# Editing an antibody against the GOPC PDZ domain

The surface we are looking at is a stretch of strands and neighbouring loops on the PDZ domain of human Golgi-associated PDZ and coiled-coil motif-containing protein, or GOPC. It offers a mixture of charged side chains, exposed backbone and a little hydrophobic surface, and our binder, an antibody Fv, covered it with loops from both chains. Every structure and outcome I describe is a computer prediction, and none comes from an assay.

Here is the target: HHHHHHHHHHSSGHIEGRHMENLYFQGIRKVLLLKEDHEGLGISITGGKEHGVPILISEIHPGQPADRCGGLHVGDAILAVNGVNLRDTKHKEAVTILSQQRGEIEFEVVYV

And here is the starting antibody: VH: EVQLVESGGGLIQPGGSLRLSCAASGLTLDKYILHWVRQAPGKGLEWVSVLYSNGNAFYADSVKGRFTISRNNSKNTLYLQMNSLRAEDTAIYYCARRSPGGLYSWGQGTLVTVSS VL: DIQMTQSPSSVSASVGDRVTITCRASQGIYNELAWYQQKPGKAPQLLIYAASKLQSGVPPRFSGSGSGTDFTLTITSLQPEDFASYYCQQAFSSYGYTFGGGTKVEIK

Numbering runs sequentially along each chain, without a standard antibody scheme. Antibody residues are labelled heavy or light, and the rest belong to the target.

At the outset, the heavy chain lay over target E104, E106 and the loop around N82, while the light chain met the segment from F25 to K30. A script chose the edits, and each design was compared with the best one up to that point, which I'll call the parent sequence.

## Heavy Y52G

We began in CDR-H2, where heavy Y52 rested against target N82 and E106 and hydrogen-bonded to E106. The edit to glycine removed that side chain altogether.

Predicted binding with Y52G worsened sharply. The variant had no reliable docked structure, so I can't give you new contacts. Presumably the loss of both ring and hydroxyl left a gap, and glycine may also have loosened the loop.

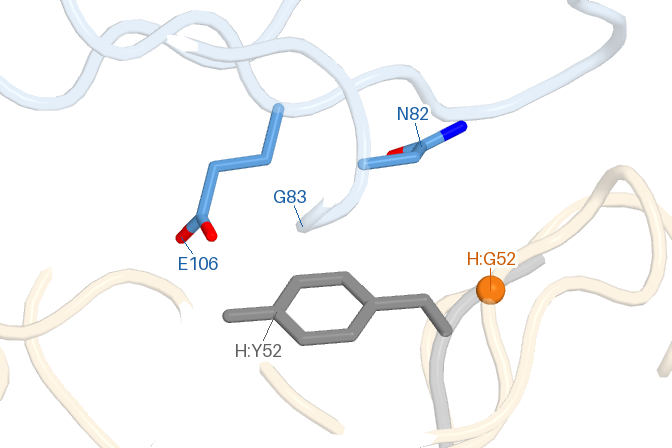
Heavy Y52G is shown near target N82, G83 and E106, with the old side chain in gray, the new one in orange and the target's residues in blue. Only one of the repeated predictions is pictured each time, with dashes for its possible hydrogen bonds; only those that persist from model to model count as bonds in the text.

## Heavy Y52R

The same tyrosine, spanning target N82 and E106, next became arginine, which placed a positive charge near a glutamate.

The Y52R variant's predicted affinity for the target decreased greatly, and again no trustworthy complex emerged. A salt bridge looked possible on paper, but heavy R98 already paired with E106. A flexible, charged chain was probably a poor substitute for a flat ring.

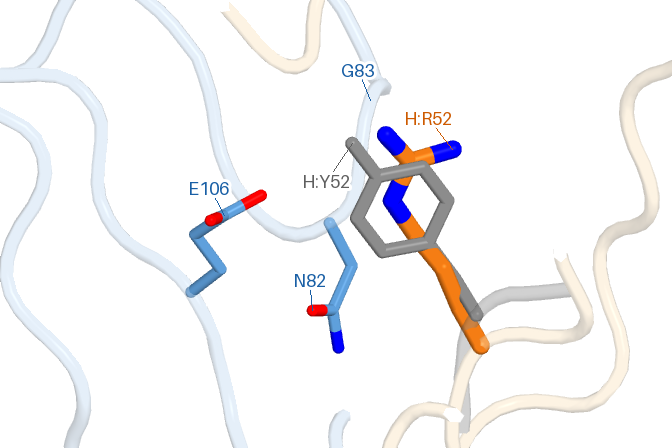
Heavy Y52R is shown with target N82, G83 and E106.

## Light S94K

Over in CDR-L3, light S94 only grazed target K30, E106 and E108. This design put a lysine there.

I'd flag S94K as probably indistinguishable from the parent sequence in predicted binding, and it was not kept. The lysine made no lasting contact. Elsewhere, heavy I33 picked up packing on E106 and heavy N54 lost its packing on N82. Nearby acids apparently offered little to a charge that never settled against them.

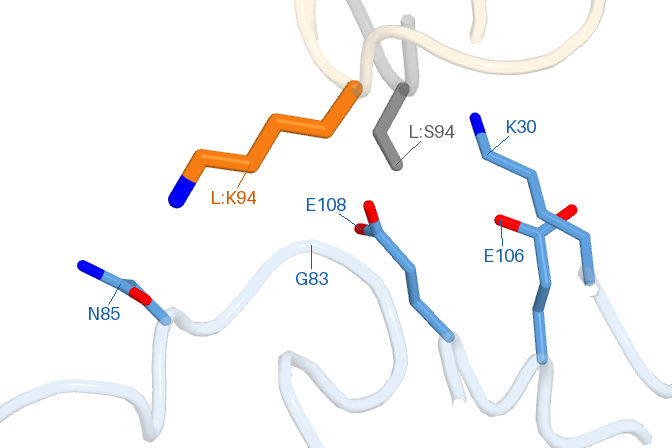
Light S94K is shown with target K30, G83, N85, E106 and E108.

## Light Y97W

Further along that loop, light Y97 brushed target K30 and E106. The edit swapped it for the larger tryptophan.

I'd call Y97W a predicted winner for binding the target, and it entered the parent sequence. The tryptophan itself had no persistent target contact. However, light S93 gained a backbone hydrogen bond to K30, and light S94 a hydrogen bond to E108, while light Y30 lost packing on F25 and I28, and light E32 on K30. My inference is that the bigger ring acted indirectly, by repositioning CDR-L3.

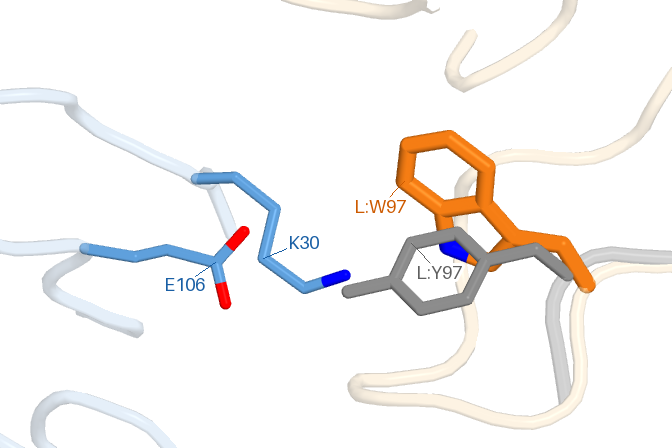
Light Y97W is shown with target K30 and E106.

## Heavy Y52R alongside light W97

The arginine edit came up again, now on the updated parent sequence. Heavy Y52 still lay against target N82 and E106, with its hydrogen bond to E106.

Binding with Y52R was again predicted to worsen severely, and the antibody could not be placed with confidence. The altered light chain had seemingly done nothing to relieve the need for the tyrosine's shape and hydroxyl.

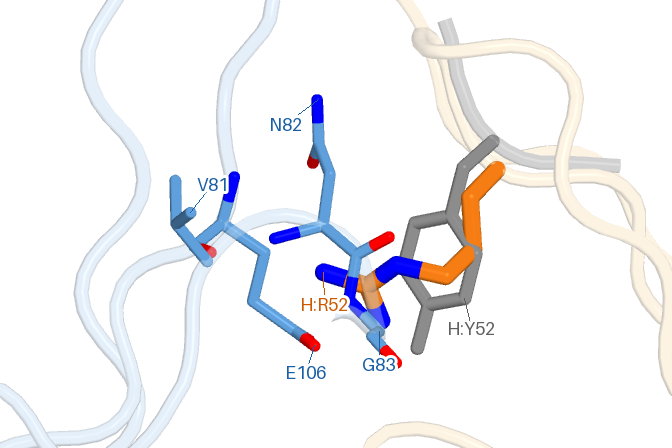
Heavy Y52R is laid onto the earlier design's pose, with target V81, N82, G83 and E106.

## Heavy N56V

Heavy N56, in CDR-H2, hydrogen-bonded to the backbone of target N82. It became valine, whose side chain cannot make such a bond.

The N56V variant's computed affinity was essentially maintained, and the parent sequence stayed as it was. Valine made only glancing contact with N82, G83 and V84. So the hydrogen bond may have been worth little, or a compact hydrophobic group may have made up for it.

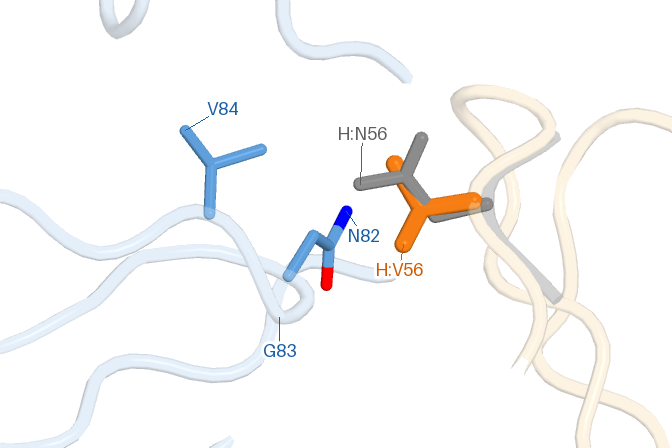
Heavy N56V is shown with target N82, G83 and V84.

## Heavy N54D

Nearby, heavy N54 lay against target N82 and hydrogen-bonded to both its backbone and Q101. Aspartate offered the same shape with a negative charge.

I'd flag N54D as probably looser than the parent sequence, going by the prediction. The aspartate bonded to Q101 and packed against it, but let go of N82. Heavy N56 lost its N82 bond too, heavy Y52 lost packing on E106, and light Y30 shifted from Q26 to I28. Asparagine can donate a hydrogen bond to a backbone carbonyl and aspartate cannot, which likely unsettled the loop.

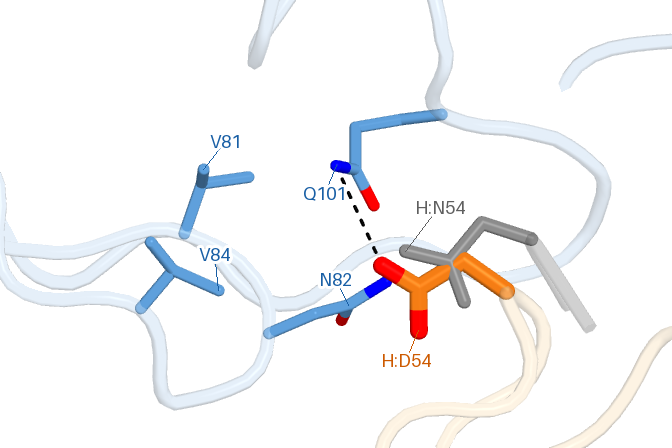
Heavy N54D is shown with target V81, N82, V84 and Q101.

## Heavy S53K

Heavy S53 hydrogen-bonded to target N82 and to the backbone of R102 and E104. This design replaced it with lysine.

I'd call S53K a heavy loser for predicted binding. No dependable bound arrangement came out. The serine had fitted a small hydroxyl among closely spaced partners, and I suspect lysine was both too long for the space and unable to reproduce those bonds.

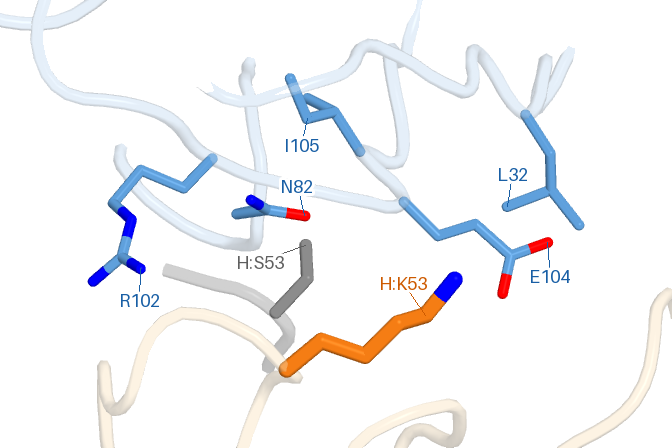
Heavy S53K is shown with target L32, N82, R102, E104 and I105.

## Heavy P100I

In CDR-H3, heavy P100 sat against target L32. The edit to isoleucine kept the position hydrophobic but freed its backbone.

Modelled binding with P100I worsened by a wide margin. Isoleucine actually touched both V31 and L32, although heavy K31 lost packing on G103 and light Y30 on Q26. The local contacts don't explain so large a drop. One possibility is that proline had been holding CDR-H3 in a useful shape.

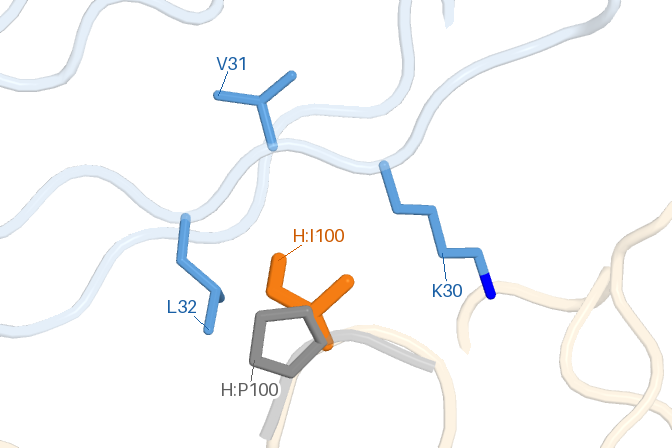
Heavy P100I is shown with target K30, V31 and L32.

## Heavy R98G

Also in CDR-H3, heavy R98 formed a salt bridge with target E106 and leaned on L32. Here it became glycine.

The R98G variant's expected affinity decreased steeply, with no credible complex to inspect. Arginine had probably served twice over, with its charged tip on the acid and its long stem near the leucine. Glycine removed both and added flexibility, so we can't separate those costs.

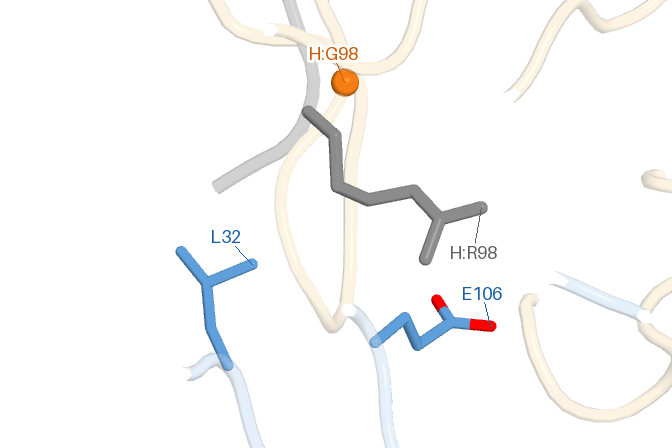
Heavy R98G is shown with target L32 and E106.

## Heavy N56Q

We returned to heavy N56 and its bond to the backbone of target N82. Glutamine preserved the amide but extended it by one carbon.

I'd flag N56Q as probably a looser binder than the parent sequence in the model. Glutamine merely skimmed N82 and V84, while heavy K31 lost packing on G103 and light Y30 on G27. Valine had given up the same hydrogen bond without a penalty, so the extra length or flexibility seems the likelier problem.

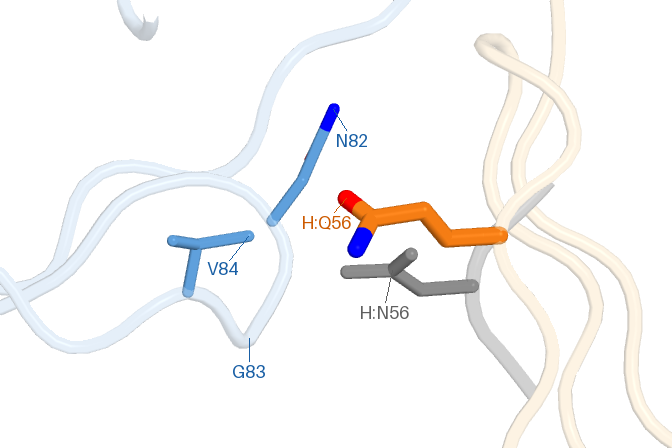
Heavy N56Q is shown with target N82, G83 and V84.

## Heavy Y32R

In CDR-H1, heavy Y32 packed against target E104, which already had a salt bridge to heavy R97. The edit exchanged this tyrosine for arginine.

I'd call Y32R a winner for predicted binding, and it was carried forward with light W97. Arginine retained the packing on E104 and added a salt bridge to it. Heavy K31 lost its salt bridge with E36 but packed on R102, and light F92 packed on I28. The new charge pair is the likely explanation. Unlike heavy Y52, this tyrosine had no hydrogen bond to the target to surrender.

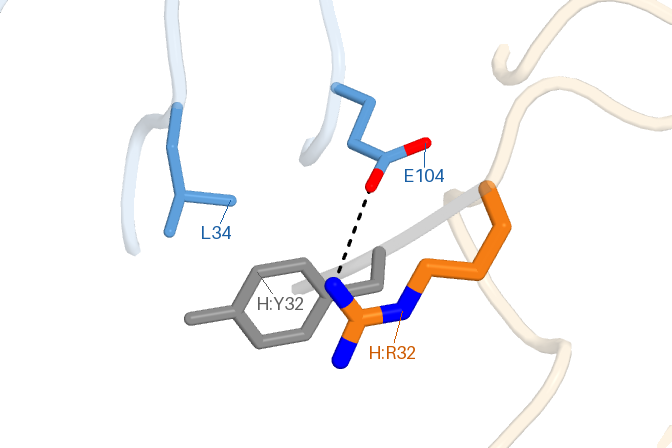
Heavy Y32R is shown with target L34 and E104.

## Light Y95F

Light Y95, in CDR-L3, had no consistent contact with the target. Phenylalanine removed just its hydroxyl.

Predicted binding with Y95F held about level, and the edit was not adopted. The phenylalanine likewise stayed out of regular contact, suggesting that the hydroxyl had contributed little.

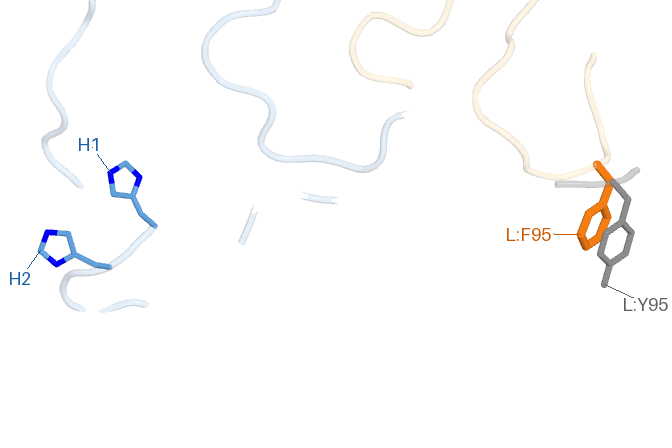
Light Y95F is shown with target H1 and H2.

## Light S93I

Light S93 made a backbone hydrogen bond to target K30. This design introduced the bulkier, branched isoleucine.

The S93I variant's modelled affinity decreased. Isoleucine hardly reached K30, and light E32 lost its bond to the K30 backbone. Light S94 switched its hydrogen bond from E108 to E106, and heavy Y52 lost packing on G83. The branched side chain may have disturbed how the light chain sat against that strand.

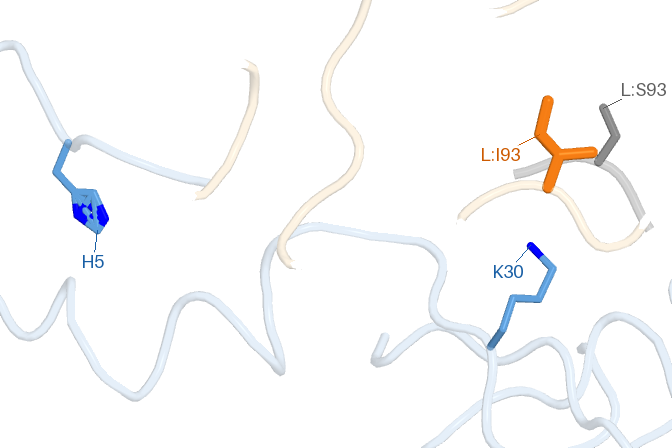
Light S93I is shown with target H5 and K30.

## Light F92S

Next door, light F92 packed on target I28 and made a backbone hydrogen bond to K30. The edit cut it down to serine.

I'd flag F92S as probably much tighter than the parent sequence by prediction, and it was kept. Yet serine only brushed K30. Heavy I33 gained packing on E106 and light Y30 on R29, while heavy D30 lost a salt bridge with R102 and heavy N54 its packing on N82. These contacts don't account for so large a gain, though removing a bulky ring may have let the antibody settle more comfortably.

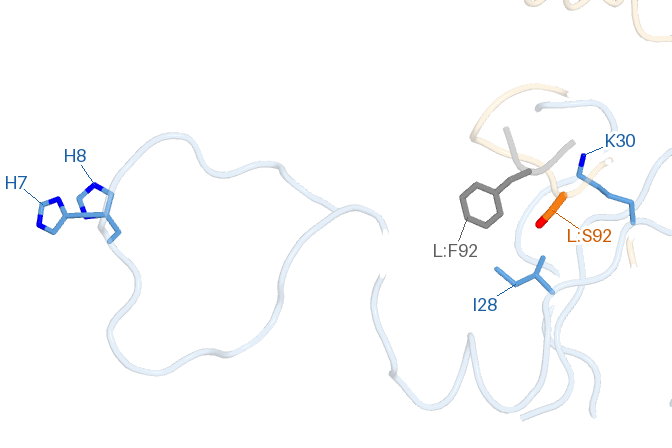
Light F92S is shown with target H7, H8, I28 and K30.

## The resulting antibody and what the target wants

The best design overall combined heavy Y32R, light Y97W and light F92S. Its predicted binding was far better than that of the starting antibody, and its interface was modelled with confidence.

Here is its sequence: VH: EVQLVESGGGLIQPGGSLRLSCAASGLTLDKRILHWVRQAPGKGLEWVSVLYSNGNAFYADSVKGRFTISRNNSKNTLYLQMNSLRAEDTAIYYCARRSPGGLYSWGQGTLVTVSS VL: DIQMTQSPSSVSASVGDRVTITCRASQGIYNELAWYQQKPGKAPQLLIYAASKLQSGVPPRFSGSGSGTDFTLTITSLQPEDFASYYCQQASSSYGWTFGGGTKVEIK

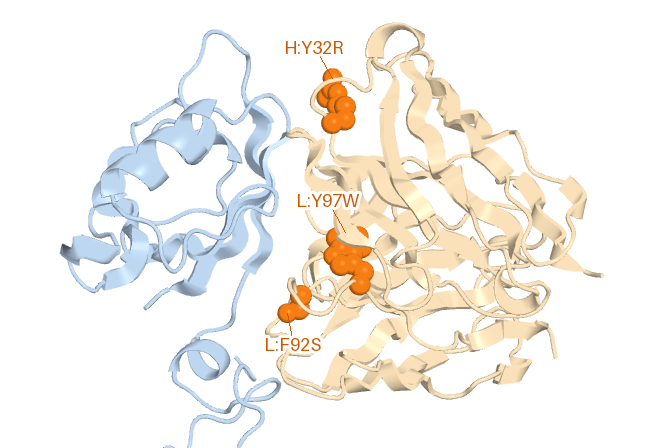
The whole final complex is shown with the target in pale blue, the binder in pale orange and the side chains that differ from the start as orange spheres.

So what should you take away? The predictions favored positive charge placed directly on the target's acidic strand, with heavy R32 and R97 on E104 and heavy R98 on E106. They favored tyrosine at heavy 52, a small hydroxyl at heavy 53 and a neutral amide at heavy 54 to engage N82 and its surroundings, along with proline at heavy 100 against L32. Heavy 56 accepted compact asparagine or valine better than glutamine.

On the light chain, Y30 and E32 covered the target from G27 to K30. The models preferred serine at light 92 and 93 and tryptophan at light 97, probably through loop fit, and were indifferent to the edits tried at light 94 and 95.

What the predictions disfavored was stripping heavy Y52 or R98 to glycine, putting charged side chains at heavy 52 to 54, or replacing heavy P100 or light S93 with isoleucine.